Mutants of a minibinder designed against a bacterial ester cyclase

Target, a bacterial ester cyclase: MAKGTTTESVIDIGKAPVIDYNNKDWDAARASMAPGYVYDEVATSRQGRGADEAVALWRGWAAAFPDSKGEIHNVFHSGDTVVVELTWRGTHTGPLQTPRGTLSPTGKRIELRACQINTVTNGKVQSTRHYFDMTSLLQQLGVTG

Starting binder: SKERLERLYREHMELMRESMAVARAGGGLTPEQRKEFDERFNKAEREIEEARARYERELAAAQ

Here is the predicted structure of the unmutated complex.
């Protein structure tokens, strides 16, 4: 049975995608997602429809940056919409899919500012829109053009 | 050993594509499929970690 949602509960739920990714806890990630969850990775024009597709995409990032973690700086909400400002940090030691193709490991470290907009419904995350600067990421990895 | 690491990376990318394709075809993974894919991912990722560590040690020893 879904519980009523409070400000503190909505914020905690809205942070779950980042927290669960940091822990590489894919079961927890799936459990926090609503049945119709959509992960919209705006920066790469990729989407995961449903928890299993979303987690597969997240495992791809974790494979490219096994030590990656997001440091949350600010969390805001308006009703059921939660905005999370963070910095992703990690070392590029695995293959990375980019719009220009698969990038072989560069060994370089990244620090990438990002923003997630998470919508909360019935105690679960219904959708995530994930924004970051793909050009900045590629520049930090030494990719030109 | 670099060639082995690159092969393991390609296998991981293929596993990711397979997992997504199966999930899309079925509107999600069944619990049994999810367990099987998770086990395959965990094994592949562990093998990559071990292979990367060995390769890095080989490079360091050659310095």
């Amino acid at each position: 049975m879904a519980k009523g949602t409070t400000t503190e509960s909505v914020i905690d739920i809205g942070k779950a995608p980042v927290i669960d990714y940091n822990n590489k806890d894919w079961d927890a990630a799936r459990a926090s997602m609503a049945p119709g969850y959509v992960y919209d990775e705006v920066a790469t024009s990729r989407q995961g429809r449903g928890a299993d597709e979303a987690v597969a995409l997240w495992r791809g990032w974790a494979a490219a940056f096994p030590d990656s973690k997001g440091e949350i700086h600010n969390v805001f909400h308006s009703g059921d919409t939660v905005v999370v400002e963070l910095t992703w940090r990690g070392t590029h030691t695995g293959p990375l899919q980019t719009p220009r193709g698969t990038l072989s490991p560069t060994g370089k470290r990244i620090e990438l500012r990002a923003c997630q907009i998470n919508t909360v419904t019935n105690g679960k995350v219904q959708s995530t829109r994930h924004y970051f600067d793909m050009t900045s990421l590629l520049q930090q990895l030494g990719v030109t053009g | 050993s670099k060639e082995r690491l690159e092969r393991l990376y390609r296998e991981h990318m293929e596993l990711m594509r397979e997992s997504m394709a199966v999930a899309r075809a079925g509107g999600g993974l069944t619990p049994e499929q999810r367990k099987e894919f998770d086990e395959r991912f965990n094994k592949a990722e562990r093998e990559i970690e071990e292979a990367r560590a060995r390769y890095e040690r080989e490079l360091a020893a050659a310095q």

All structures and outcomes described here were computed, and none was measured in an experiment.

The first mutant, p.Asp38Ser, left predicted affinity about the same. In the binder's second helix, Asp38 had formed salt bridges with target Arg30 and Arg59 while lying near the like-charged target Asp27. Serine only grazed Arg59. The loss of attraction may have been offset by relief from repulsion, and the starting design remained the parent sequence.

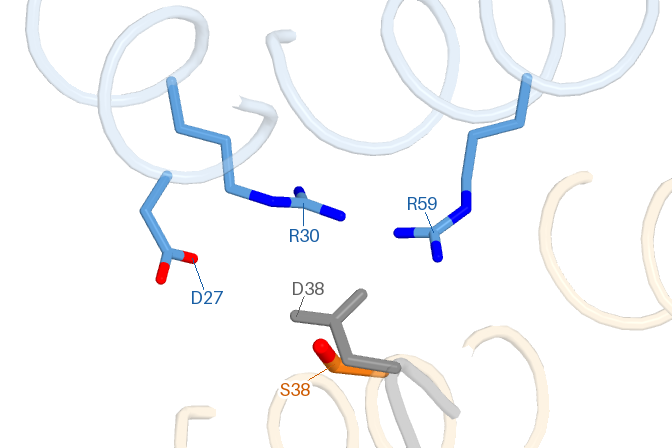
Close-up of p.Asp38Ser near target Asp27, Arg30 and Arg59, with the old side chain in gray, the new one in orange and target residues in blue. In every panel, a dashed line is a polar contact in that particular model; a bond that most other predictions lack is treated as absent in the text.

The mutation p.Arg52Met was computed to be strongly unfavorable. Binder Arg52, further along the second helix, had rested against Thr93 in a target loop, whereas the mutant could not be placed on the target with confidence. That modest contact did not readily account for so large an effect.

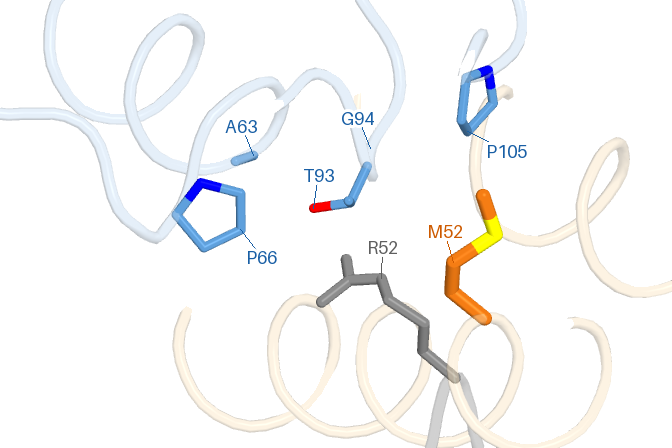
Close-up of p.Arg52Met near target Thr93, Gly94 and Pro105.

With p.Ala23Val, predicted affinity was much lower. Ala23, in the binder's first helix, had only brushed target Asp52 and Glu53, and no reliable binding arrangement emerged for the mutant. A branched hydrophobic side chain may have fitted poorly beside these two carboxylates.

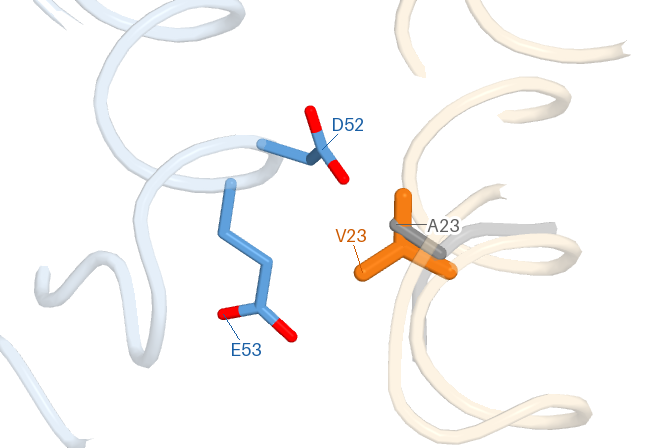
Close-up of p.Ala23Val near target Asp52 and Glu53.

Although it kept the positive charge, p.Arg34Lys was expected to reduce affinity greatly. Arg34, in the binder's second helix, had formed a salt bridge with target Asp52 and packed against target Arg30 despite their like charges. Lysine scarcely reached Asp52, suggesting that arginine's length and flat guanidinium group mattered in addition to its charge.

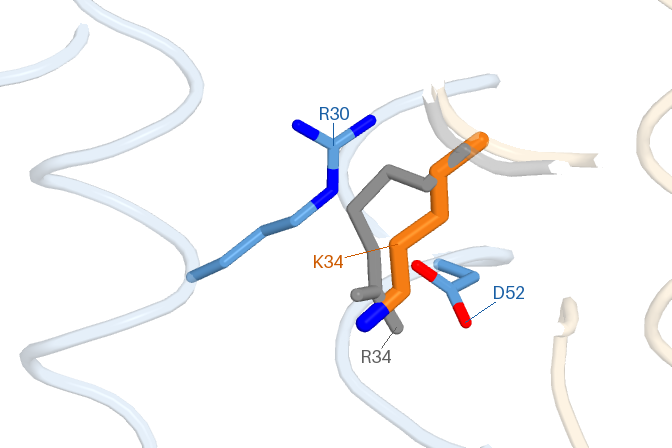
Close-up of p.Arg34Lys near target Arg30 and Asp52.

The mutant p.Met16Gln was superior by the score and became the parent sequence. Met16, in the binder's first helix, had simply lain against target Ala56. Glutamine kept that contact and added hydrogen bonds to the Ala56 backbone and to target Gln97. Its amide apparently made use of polar partners that methionine, though similar in size, had left unengaged.

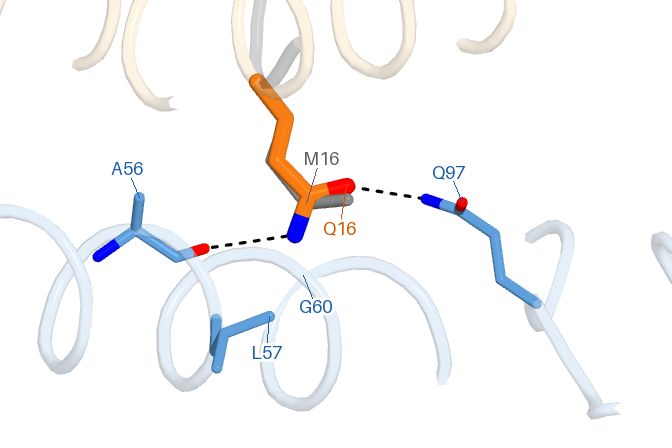
Close-up of p.Met16Gln near target Ala56 and Gln97.

The pair p.Arg24Leu + p.Asp38Asn was far inferior by the score. In the parent sequence, Arg24 of the first helix had lightly touched target Gln47 and Glu53, and Asp38 had bridged to target Arg30 and Arg59. With both charges removed, the binder's position became uncertain. The earlier tolerance of serine at position 38 cast suspicion on the leucine, but neither mutation was tested alone.

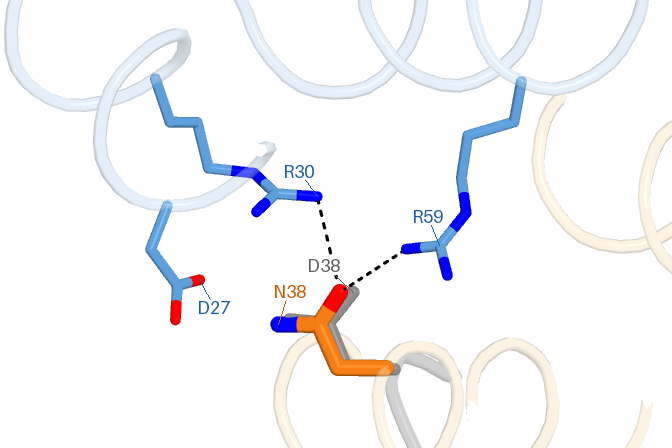
Close-up of p.Asp38Asn near target Asp27, Arg30 and Arg59.

The charge reversal p.Arg34Glu gave a much lower predicted affinity. Glutamate formed a salt bridge with target Arg30, but it also pressed against target Asp52, the former partner of arginine, and brought two negative charges together. The pairing with Asp52 appeared to be the more valuable of the two.

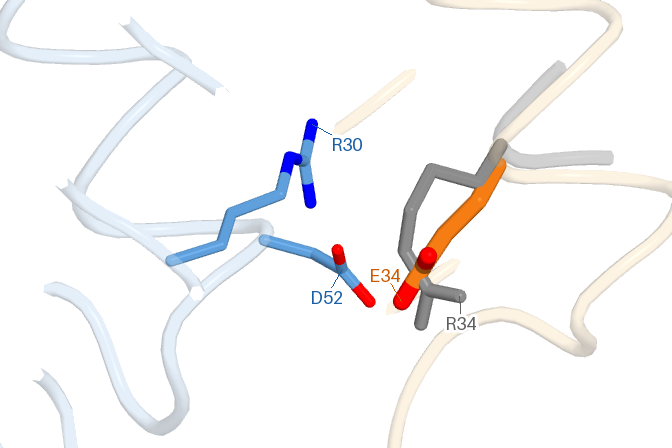
Close-up of p.Arg34Glu near target Arg30 and Asp52.

Together, p.His12Phe + p.Asn42Asp were expected to enhance affinity, and both were carried forward. In the binder's first helix, His12 had contacted target Ala63, while phenylalanine covered both Gly60 and Ala63, small helical residues that leave room for a flat ring. In the second helix, aspartate turned the hydrogen bond between Asn42 and target Arg59 into a salt bridge. Elsewhere, binder Tyr9 traded its contacts with target Thr93 and Gly94 for packing on Pro105, and binder Arg24 gained a backbone hydrogen bond with Glu53. Binder Gln16 lost its bond to target Gln97. The improvement could not be assigned to either mutation alone.

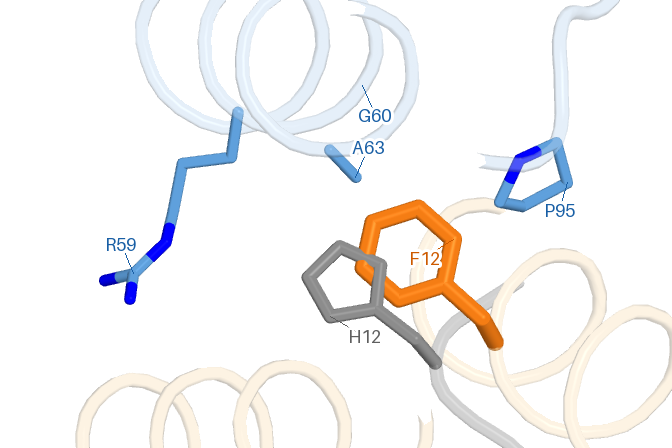
Close-up of p.His12Phe near target Gly60 and Ala63.

The mutation p.Arg34Tyr was computed to be unfavorable. Tyrosine still lay against target Arg30 and made a hydrogen bond to Asp27, but the salt bridge with Asp52 was gone. Binder Asp38 also lost its bridge to Arg30, and binder Arg24 its hydrogen bonds to target Gln47 and Glu53. The neutral ring seemed only a partial substitute for arginine.

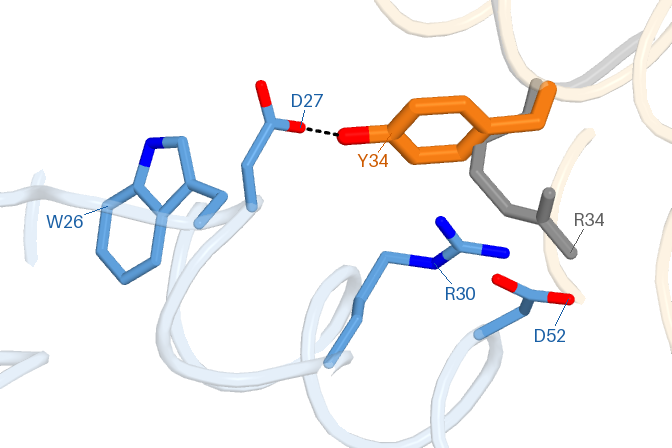
Close-up of p.Arg34Tyr near target Asp27, Arg30 and Asp52.

Predicted affinity was far lower for p.Met20His. Met20, in the binder's first helix, had packed against target Ala56 and Leu57, whereas histidine contacted Glu53 instead. A rigid, polar ring was probably ill suited to this hydrophobic patch, and a new hydrogen bond from binder Arg52 to the target Thr93 backbone did not compensate.

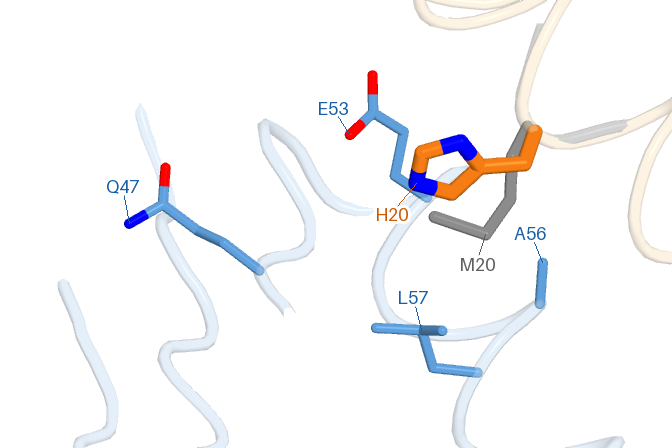
Close-up of p.Met20His near target Glu53, Ala56 and Leu57.

The mutant p.Asp42Glu was inferior by the score. Binder Asp42 had been paired with target Arg59, but glutamate made no consistent contact with the target. Since the charge was unchanged, the extra methylene presumably left the carboxylate too mobile or out of position.

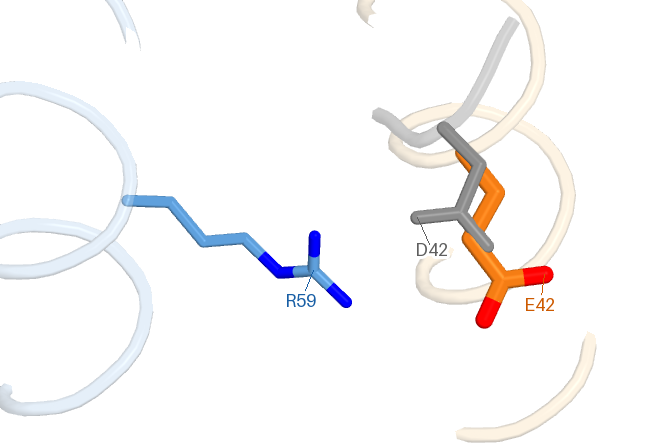
Close-up of p.Asp42Glu near target Arg59.

Predicted affinity was higher with p.Met13Tyr, which joined the parent sequence. Met13, in the binder's first helix, had lain against target loop residues Pro95, Gln97 and Thr102. Tyrosine kept the first two contacts and hydrogen-bonded to the backbone at Gly60 and Pro95, thereby engaging both a helix and a loop of the target. Binder Phe12 gained packing on target Arg59 and Gln16 on target Ala56, although binder Arg24 lost a hydrogen bond to the Gln47 backbone. The benefit probably came from combining a broad ring with a hydroxyl able to reach exposed backbone.

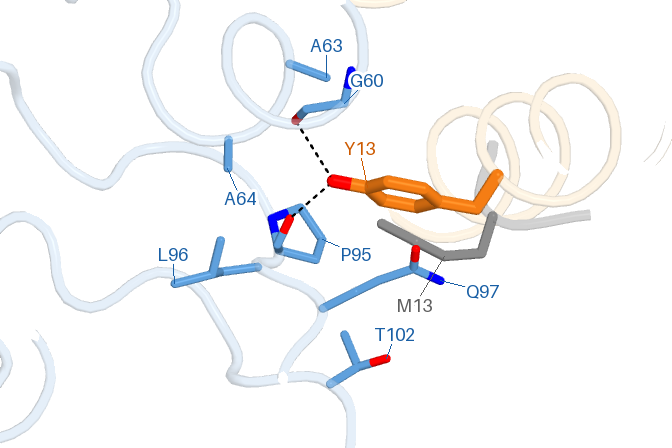
Close-up of p.Met13Tyr near target Gly60, Pro95, Gln97 and Thr102.

Introduced into this parent sequence, p.Arg52Met was computed to be roughly neutral and was not retained. Methionine packed on target Pro105 in place of Thr93, and binder Phe12 lost contact with target Arg59. The contrast with the same mutation in the starting design suggested that the improved interface depended less on this position.

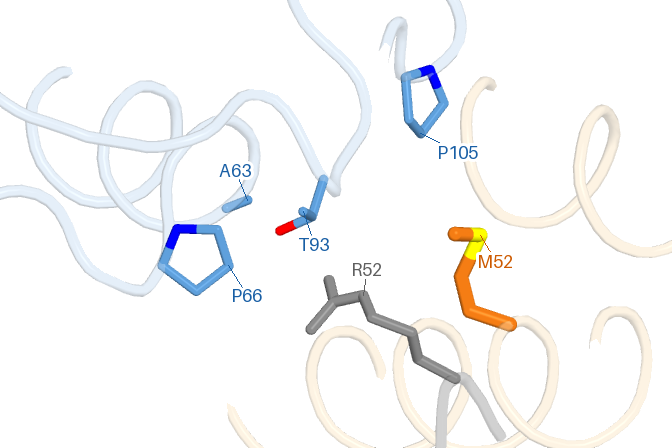
Close-up of p.Arg52Met near target Thr93 and Pro105.

The combination p.Tyr9Glu + p.Arg52Pro was expected to reduce affinity sharply. Tyr9, in the binder's first helix, had hydrogen-bonded to the target Ala63 backbone and packed on Ala63, Gly94 and Pro95. Glutamate kept only Pro95 from this set, and added packing and a hydrogen bond with target Ser104. Proline gave up the contact with Thr93 and made no stable replacement. The binder shifted on the target, separating its Phe12 from Arg59 and its Arg24 from Arg49. Loss of the aromatic ring and distortion of the second helix by proline were both plausible causes.

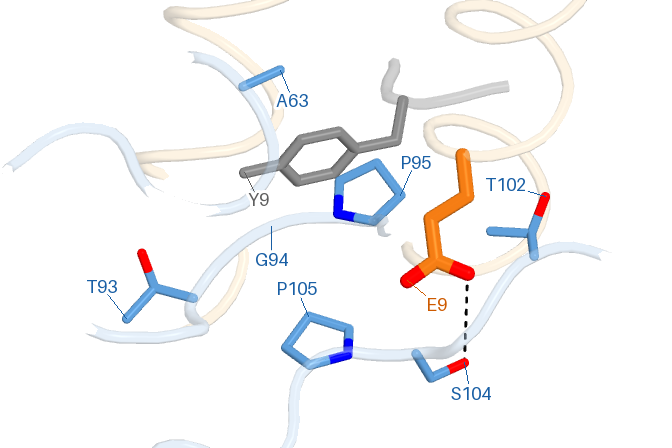
Close-up of p.Tyr9Glu near target Ala63, Gly94, Pro95 and Ser104.

For p.Arg52Asp, predicted affinity was essentially unchanged, and the parent sequence was kept. The binder's new aspartate only skimmed target Thr93, Gly94 and Pro105, and binder Phe12 again lost its packing on Arg59. Tolerance of a reversed charge implied that this uncharged stretch of loop had little electrostatic preference.

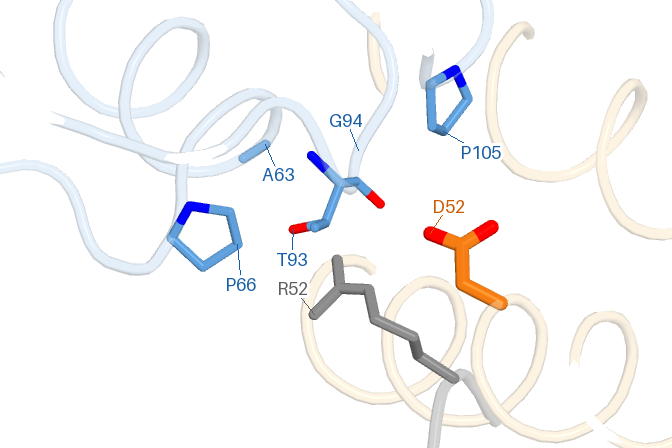
Close-up of p.Arg52Asp near target Thr93, Gly94 and Pro105.

The double mutant p.Met20Leu + p.Ala23Ile was computed to be highly unfavorable. Leucine kept methionine's contacts with target Glu53 and Ala56 but did not reach Leu57. Isoleucine pressed on target Asp52 and Glu53, which alanine had hardly touched. Binder Gln16 and Arg24 also lost their packing on target Ala56 and Arg49, respectively. The result echoed both histidine at position 20, which likewise missed Leu57, and valine at position 23, so either mutation could have been responsible.

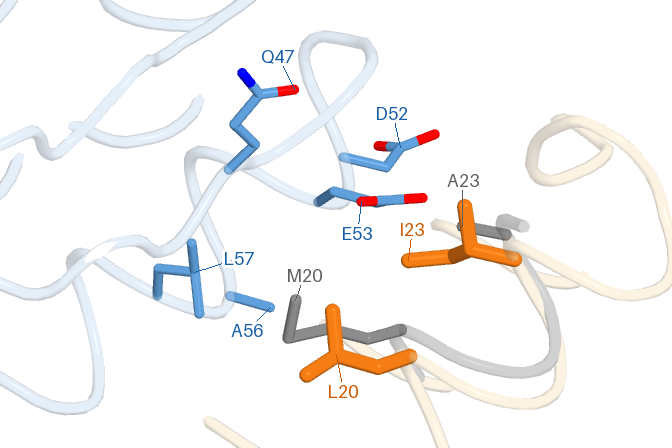
Close-up of p.Met20Leu + p.Ala23Ile near target Asp52, Glu53, Ala56 and Leu57.

The mutation p.Tyr9Leu lowered predicted affinity. Leucine preserved the packing on target Gly94 and Pro95 but lost both the contact and the backbone hydrogen bond with Ala63. Hydrophobic bulk alone seemed insufficient, because only tyrosine had spanned the target's loop and helix from this position.

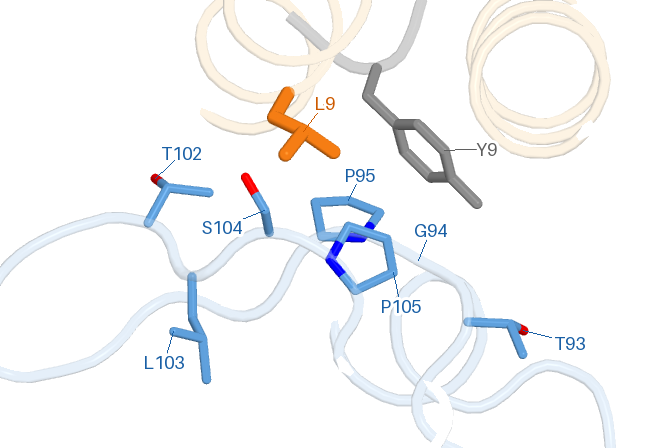
Close-up of p.Tyr9Leu near target Gly94 and Pro95.

The mutant p.Arg52Ile was comparable to the parent sequence by the score and was not adopted. Isoleucine made only glancing contact with target Thr93 and Gly94, which again suggested that arginine's packing on Thr93 contributed little in this background.

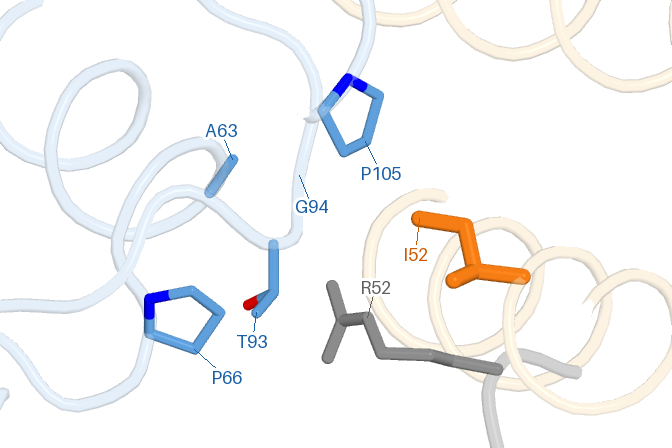
Close-up of p.Arg52Ile near target Thr93 and Gly94.

Tested in the parent sequence containing Tyr13, p.Arg34Tyr was again expected to reduce affinity. As before, tyrosine packed on target Arg30 and hydrogen-bonded to Asp27, while the salt bridges from binder position 34 to Asp52 and from binder Asp38 to Arg30 disappeared. Every replacement of Arg34 had thus lost the bridge to Asp52 and fared worse.

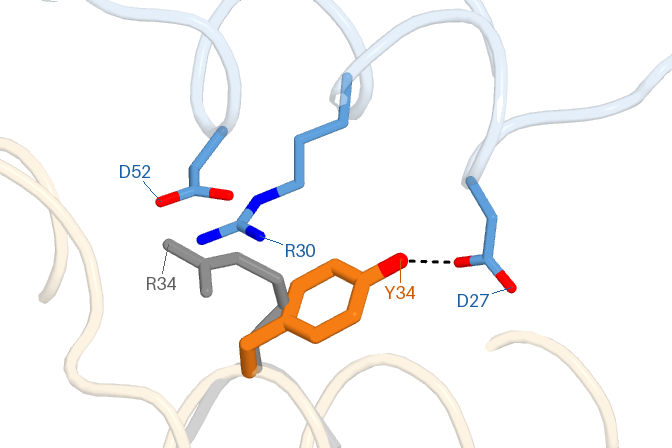
Close-up of p.Arg34Tyr near target Asp27, Arg30 and Asp52.

The best design carried p.His12Phe + p.Met13Tyr + p.Met16Gln + p.Asn42Asp. Its interface was modelled with confidence, and its predicted affinity was far higher than that of the starting design.

Final binder: SKERLERLYREFYELQRESMAVARAGGGLTPEQRKEFDERFDKAEREIEEARARYERELAAAQ

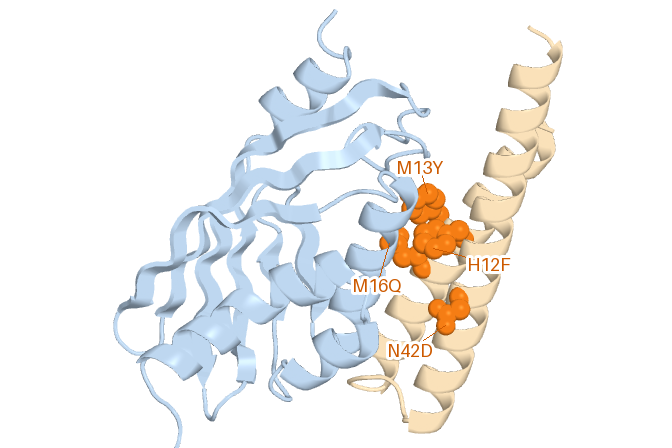
The whole final complex, with the target in pale blue, the binder in pale orange and the side chains that differ from the start as orange spheres.

Overall, the predictions favored a first helix that combined close packing with hydrogen bonds to the target's backbone. Tyrosines at binder positions 9 and 13 linked the target helix bearing Gly60 and Ala63 to the loop around Pro95, and glutamine at 16 bonded to Ala56. Phenylalanine at 12 covered Gly60 and Ala63, though it was only assessed together with Asp42. Methionine was preferred at 20, where it reached target Leu57, and a small alanine at 23.

On the second helix, the predictions favored arginine at 34 to pair with target Asp52, and aspartate over glutamate at 42 to pair with target Arg59. Binder Phe41 and Glu45 also engaged Arg59, and Leu29 in the connecting loop held target Asp52, but these were never varied. Binder Arg24 paired with target Glu53 and was never changed alone. Position 38 accepted serine in the starting design, and binder position 52 accepted methionine, aspartate or isoleucine once the interface had improved. The changes to avoid, according to the predictions, were replacing Tyr9, Met20 or Arg34, placing branched residues at 23, lengthening Asp42 and, less certainly, putting leucine at 24 or proline in the second helix.